The surface this nanobody covers is a patch of β-strands and neighboring loops, including the C-terminal tail, on a Prevotella 2-amino-4-hydroxy-6-hydroxymethyldihydropteridine pyrophosphokinase (possibly just one domain of it). All structures here are predicted, and the binding changes are calculated from them rather than measured.

Target sequence: MKVIITLGSNYNQEENIRKAKERLKELFPNICFSEQKWTEPIGIVSDRFLNCIATFETSYPQAIIERYFKQIETELGDSHENHKNGLVRIDIDLIKYGNKTIRDIIWL

Starting nanobody: QLQLVESGGGLVQAGGSMRLSCAASRNIADDVLGWHRQAPGKQRELVAKINGEIIRYADSVKGRFTISRDNTKNTVYLQMNSLKVEDTAVYYCAAWEIELAISYWGQGTQVTVSS

Predicted starting complex, target first:
């Protein structure tokens, strides 16, 4: 299955994106990343987001890879308190799984 | 690597309708496609976007504008109904190559809505 995901961060953005990329490479060695892009926040009041696209292939089911993404987010310090205050250390969102589009990319 | 050419703009009376077309130079089935507009002295803003089966509209155009595409013709459309003077702008077609995070833009077509 070909998988497309987004990475986004509005807090310590370059460091948190770097850490997320490292963890994703460990799980998905064939992963490729796009150039990073700064965007204004959408739907929240916060600092700017740093974003990128990543693409990899996997035999894991969708639910399993989403669980891995949640583990990485938690490991990098995401919490209920941070999200409540508009801080996103890291978001890893599934966009496409095989031929199925799961989410829009809002920062286009 | 991708050329986008808009057509269909022009002058229209308020309350009228207009359909914009955007011809792409290659297959666009896997791209995110959209329309943006820029009024004089304002920033460019999203009007409508298609990503797979997900469609999004700016609040100012919901219920009046419809984006669609025909992948067999490599063409994106914007049907604009119930046009208002504030819809006057240059309208740009856009496409995104998702994997590369690269955008492509047309040169724009003028839409002028007269009262």

Numbering is sequential along each chain, with no antibody scheme. Every design mutates the best nanobody so far and is compared with it.

The first design combines Lys49Val, Ile54Thr, Arg56Ile and Trp96Arg, and is predicted to be strongly deleterious. In the starting CDR2, Lys49 and Arg56 form salt bridges with target Asp104, while Trp96 in CDR3 rests against target Leu108. Removing both bridges and putting a charge beside leucine are plausible costs. The mutant cannot be placed reliably, so its own contacts are unknown.

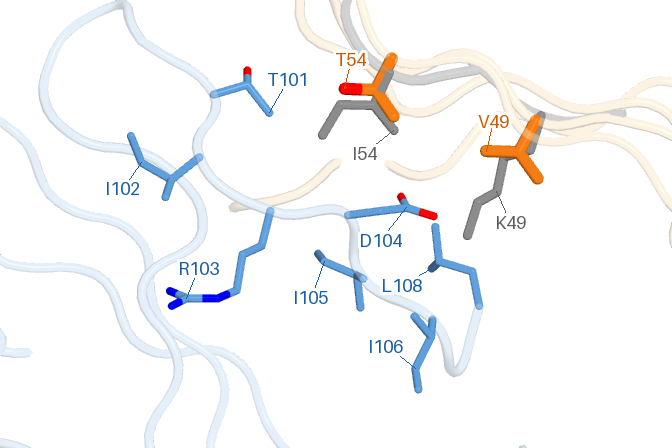
Lys49Val and Ile54Thr are overlaid on the earlier pose near target Arg103 and Asp104, with old side chains gray, new ones orange and target residues blue. The close-ups each come from a single predicted structure, whose polar contacts are dashed; the discussion ignores those that don't recur across predictions.

With Lys49Arg, Asn51Met, Trp96Met and Glu99Tyr, the modelled interaction gets much weaker. Methionine cannot reproduce Asn51's hydrogen bond to target Asp104, nor tyrosine Glu99's salt bridge to target Lys2. Either could matter, but the new geometry is uncertain.

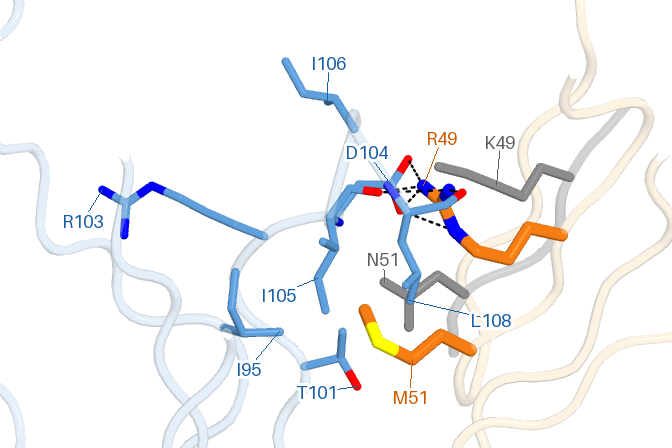
Lys49Arg and Asn51Met appear beside target Asp104 and Ile105.

Ile54Tyr, Ile98Leu and Glu99His together are expected to hurt. Ile54 originally lies against target Thr101 and Arg103, and Ile98 against target Ile4. No dependable complex emerges, perhaps because both side chains change shape as position 99 loses its negative charge.

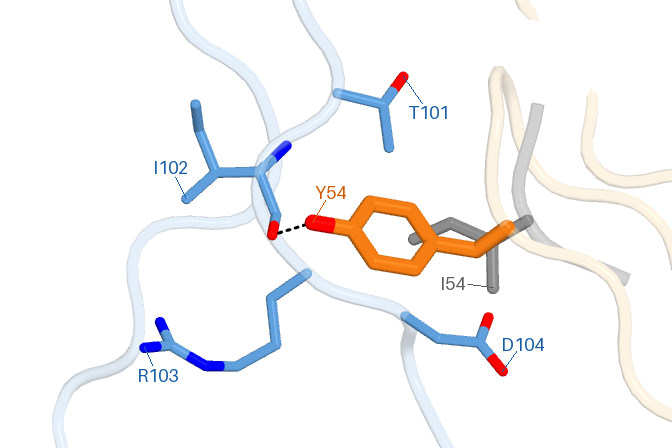
Ile54Tyr is shown with target Thr101 and Arg103.

Ile54Asn alone is predicted to be strongly deleterious. Asparagine is similar in size but polar, which suggests that target Thr101's methyl group and Arg103's hydrocarbon stem prefer a nonpolar neighbor. Where the asparagine settles is unclear.

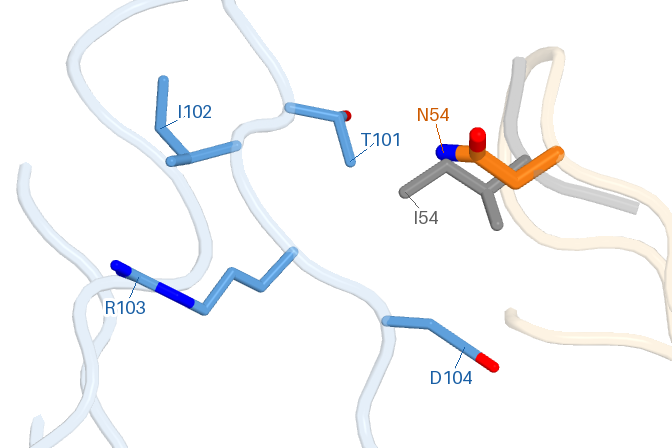
Ile54Asn is drawn near target Thr101 and Arg103.

Lys49Arg, Arg56Ser and Glu99Met weaken the modelled interaction. Position 49 stays positive, but serine and methionine cannot form the old salt bridges to target Asp104 and Lys2. Without a trustworthy placement, that explanation remains an inference.

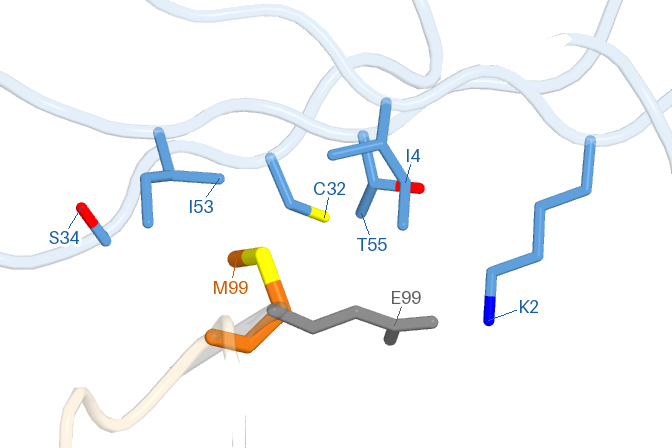
Glu99Met appears with target Lys2 and Ile4.

Val32Phe, Lys49Tyr and Ile98Leu are expected to hurt badly. Val32 has no consistent partner, whereas Lys49 pairs with target Asp104 and hydrogen-bonds to the backbone of target Ile105. A neutral ring probably replaces that amine poorly, though the resulting arrangement is unresolved.

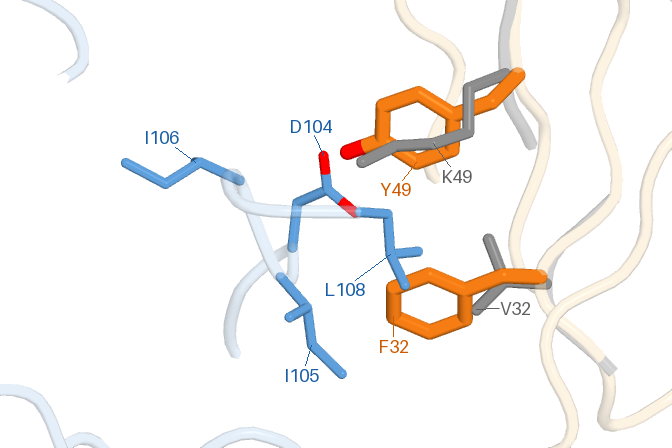
Lys49Tyr and Val32Phe are superimposed on the earlier pose beside target Asp104, Ile105 and Leu108.

Ile54Thr by itself makes the modelled interaction much weaker. Threonine keeps isoleucine's branching but is shorter and carries a hydroxyl. Its contacts cannot be assigned; as with asparagine, the likely loss is nonpolar surface fitted to target Thr101 and Arg103.

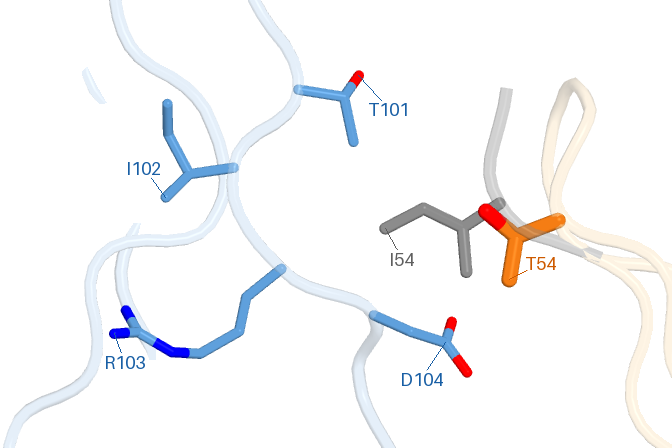
Ile54Thr is shown alongside target Thr101 and Arg103.

Leu100Ala, Ala101Asp and Ser103Thr, all in CDR3, are predicted to be deleterious. Beforehand, Leu100 and Ala101 only graze the target around its Ser34, and Ser103 has no regular partner. These slight contacts don't explain the result, and the mutant's placement is unreliable.

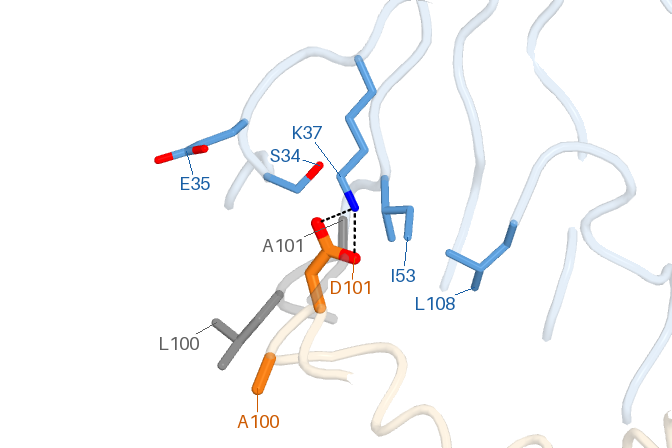
Ala101Asp and Leu100Ala appear near target Ser34 and Ile53.

Combining Asn51Arg, Glu99Gly, Leu100Ile and Ala101Ser is expected to hurt considerably. Glycine removes the charge facing target Lys2 and may loosen CDR3, while arginine may crowd the spot where Asn51 meets target Asp104. The predicted complex is too uncertain to check either idea.

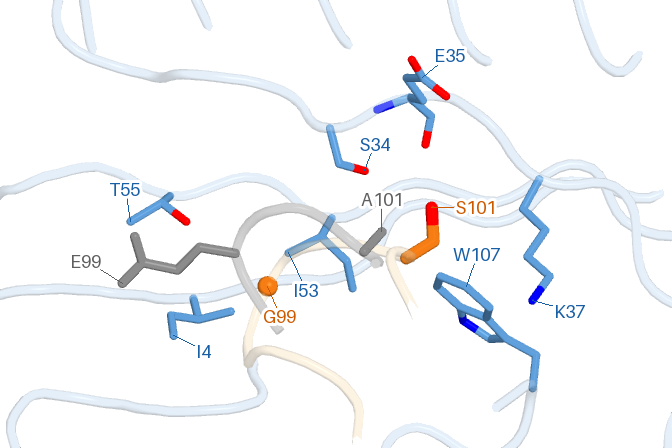
Ala101Ser and Glu99Gly are overlaid on the earlier pose near target Ile4, Ser34 and Ile53.

For Lys49Val, Arg56Trp, Ile98Phe and Ala101Asn, the prediction is strongly deleterious. Both positive partners of target Asp104 disappear, and a bulkier ring replaces the isoleucine beside target Ile4. Either might explain why no clear binding mode emerges.

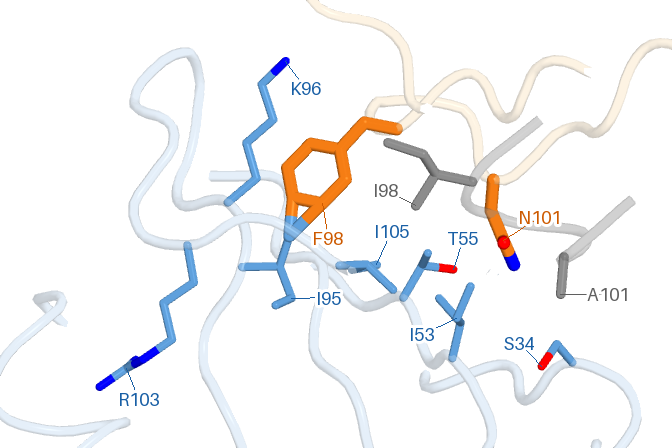
Ile98Phe and Ala101Asn are drawn with target Ser34, Ile53 and Ile95.

Trp96Phe alone is expected to help. The smaller ring keeps the contact with target Leu108 and also meets target Trp107, so it may fit the hydrophobic tail better. Elsewhere, binder Ile98 picks up target Ile105, while Asn51 loses its hydrogen bond to target Asp104. This becomes the best design so far.

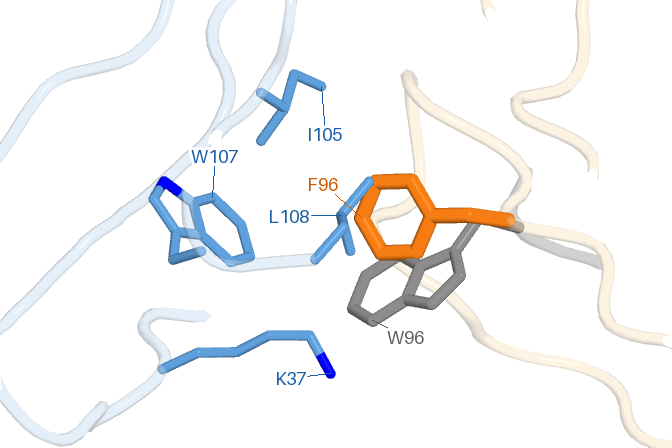
Trp96Phe is shown beside target Trp107 and Leu108.

Adding Asn51Tyr, Ala101Ser and Ser103Trp makes the modelled interaction stronger. Where Asn51 only brushes the surface, Tyr51 lies against target Ile95 and Thr101, and Trp103 reaches target Leu108 from a previously unengaged position. Ser101 gives up the contacts that Ala101 makes with target Lys37 in the preceding design.

Binder Asp30 also gains a salt bridge to target Lys96, Phe96 trades target Trp107 for Ile53, and Val32 leaves target Leu108. The new rings plausibly help by covering nonpolar surface, but neither is tested alone. All three mutations carry forward.

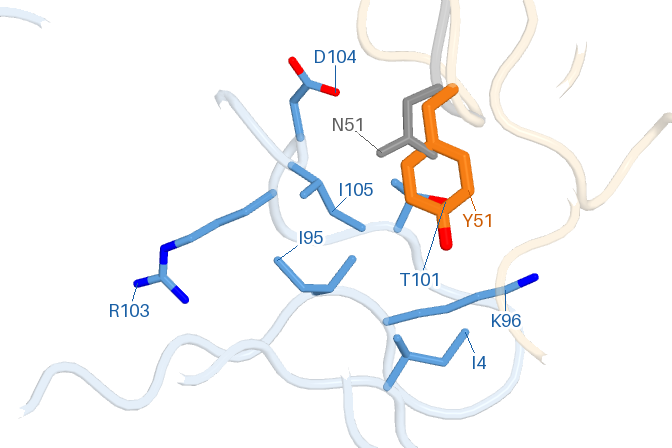
Asn51Tyr appears with target Ile95 and Thr101.

Leu33Ala, Gly52Asp, Glu53Asp and Ile55Lys are predicted to be beneficial. Gly52 hardly reaches target Thr101, whereas Asp52 sits against it and forms a hydrogen bond, a natural pairing for carboxylate and threonine. The other three positions have no persistent target contact before or after, though indirect effects are possible.

Nearby, binder Lys49 swaps its salt bridge with target Asp104 for a hydrogen bond to the backbone of target Ile106. Tyr51 and Arg56 close in on that aspartate, and Ile54 loses target Thr101. All four mutations are kept.

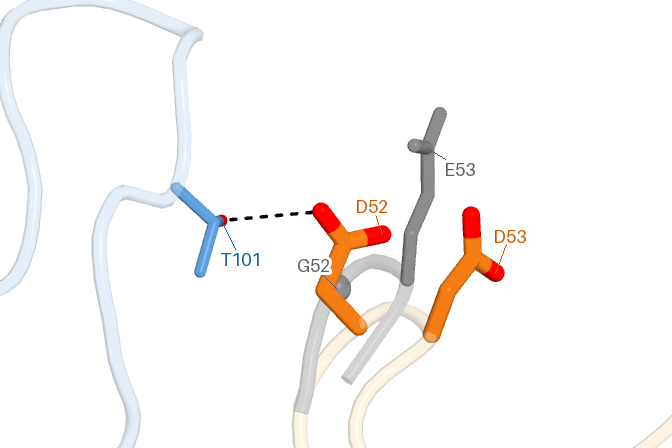
Gly52Asp and Glu53Asp are drawn near target Thr101.

With Lys49Gln, Ile54Tyr, Arg56Leu and Ser101Tyr, the modelled interaction weakens sharply. The design removes Lys49's charged donor to the tail backbone and Arg56's salt bridge to target Asp104, and enlarges the side chain against target Arg103. Any could contribute, and the new contacts are undetermined.

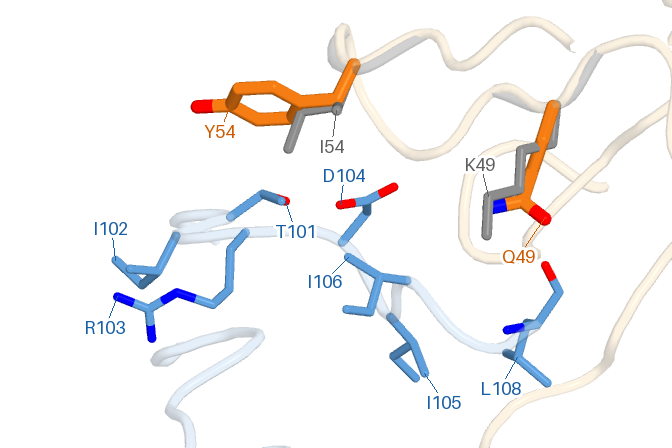
Ile54Tyr and Lys49Gln are superimposed on the earlier pose beside target Arg103, Asp104 and Ile105.

Lys49Val, Phe96Tyr, Glu99Asp and Trp103Tyr are expected to hurt severely. Valine's side chain cannot hydrogen-bond to the tail, aspartate may fall short of target Lys2, and both rings facing target Leu108 acquire hydroxyls. The model finds no convincing orientation, and the effects cannot be separated.

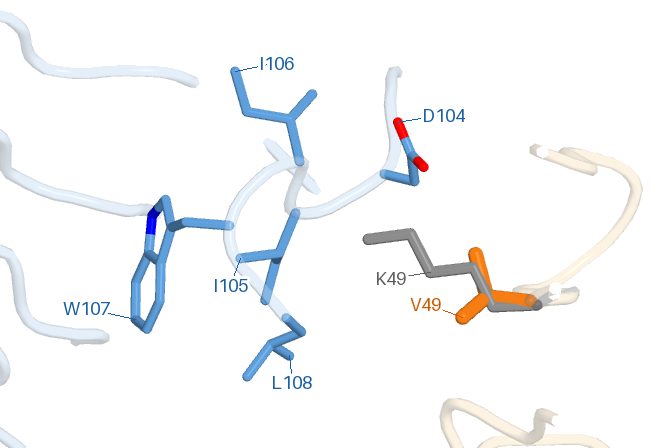
Lys49Val is overlaid on the earlier pose near target Ile105, Ile106 and Leu108.

Lys49Ala on its own is predicted to be strongly deleterious. Lysine donates hydrogen bonds to the backbone of target Ile105, Ile106 and Leu108, which a methyl group cannot do. Although the mutant's placement is uncertain, this isolates position 49 and suggests that its amine anchors the tail.

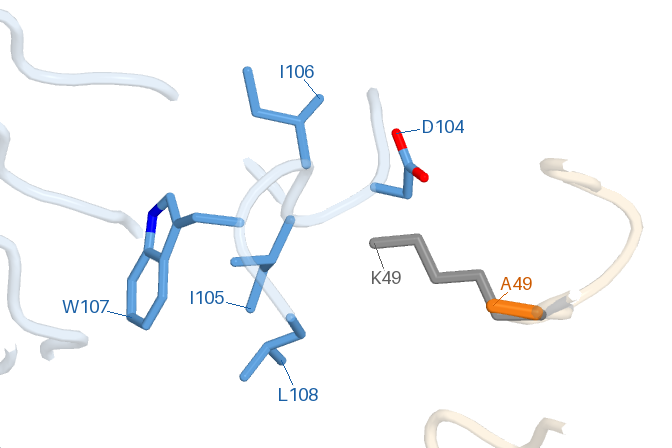
Lys49Ala is laid over the earlier pose beside target Ile105, Ile106 and Leu108.

Asp52Gly, Asp53Glu and Ser101Ala restore three starting residues and weaken the modelled interaction. The hydrogen bond to target Thr101 vanishes, although Ile54 regains contact there. Lys49 switches back from target Ile106 to Asp104, around which Tyr51 and Arg56 loosen. Since binder positions 53 and 101 make little or no contact, losing Asp52 is the likeliest cause.

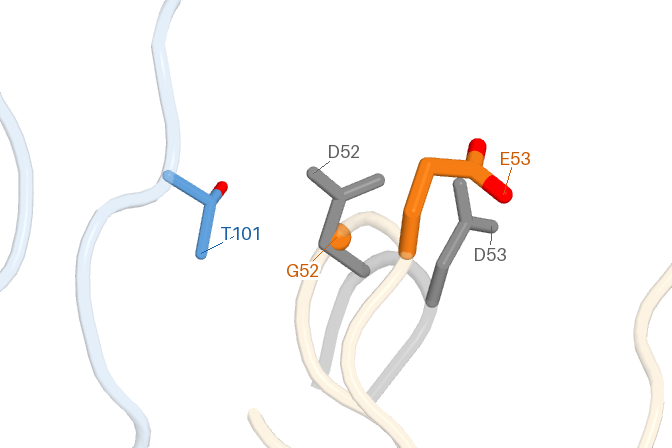
Asp52Gly and Asp53Glu are shown with target Thr101.

Ala33Leu, Tyr51Phe, Asp52Gly and Leu100Glu are expected to hurt. Phe51 keeps tyrosine's contacts with target Ile95 and Thr101 but not Asp104, glycine forfeits the hydrogen bond to target Thr101, and Lys49 again exchanges target Ile106 for Asp104. Binder positions 33 and 100 stay unengaged. This also points toward Asp52, without separating it from Tyr51's hydroxyl.

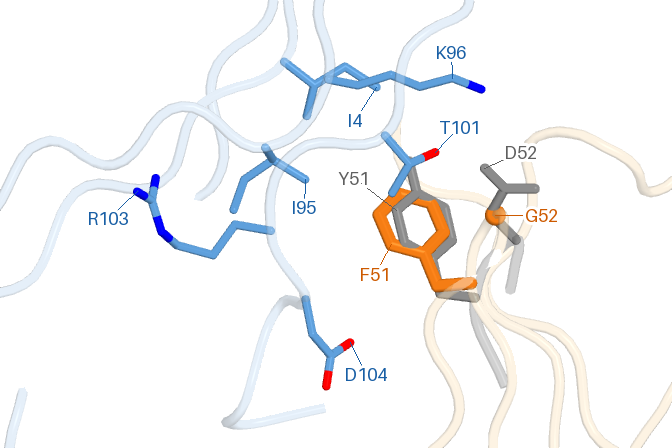
Tyr51Phe and Asp52Gly appear near target Ile95, Thr101 and Asp104.

The best design overall carries Leu33Ala, Asn51Tyr, Gly52Asp, Glu53Asp, Ile55Lys, Trp96Phe, Ala101Ser and Ser103Trp. Its interface is modelled with confidence, and its predicted interaction is much stronger than the starting nanobody's.

Final sequence: QLQLVESGGGLVQAGGSMRLSCAASRNIADDVAGWHRQAPGKQRELVAKIYDDIKRYADSVKGRFTISRDNTKNTVYLQMNSLKVEDTAVYYCAAFEIELSIWYWGQGTQVTVSS

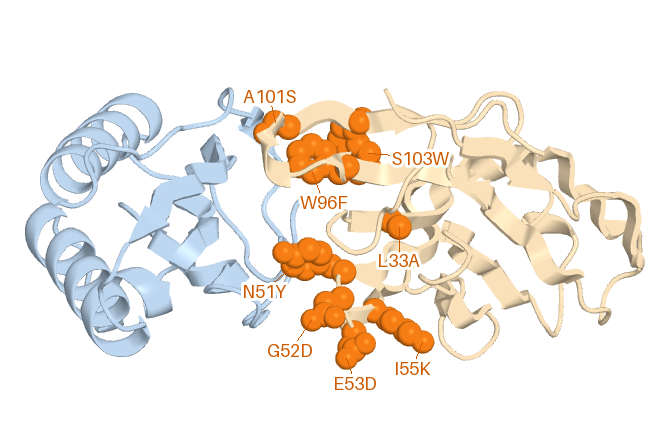
The whole final complex shows the target in pale blue and the binder in pale orange, with side chains that differ from the start as orange spheres.

For this target, the predictions favor a CDR2 that grips the C-terminal stretch. Single mutations support Lys49 as a donor to the backbone and Ile54 as a nonpolar neighbor for target Arg103. Grouped mutations suggest a positive Arg56 for target Asp104, an aromatic Tyr51 over target Ile95, and a hydrogen-bonding Asp52 beside target Thr101.

In CDR3, they favor phenylalanine over tryptophan at 96 and, less directly, Trp103 against target Leu108 and Ile98 against target Ile4 and Ile53. The binder's acidic Glu99 and Asp30 complement target Lys2 and Lys96. They argue against replacing Lys49, putting small polar residues at 54, or stripping out several charged partners at once.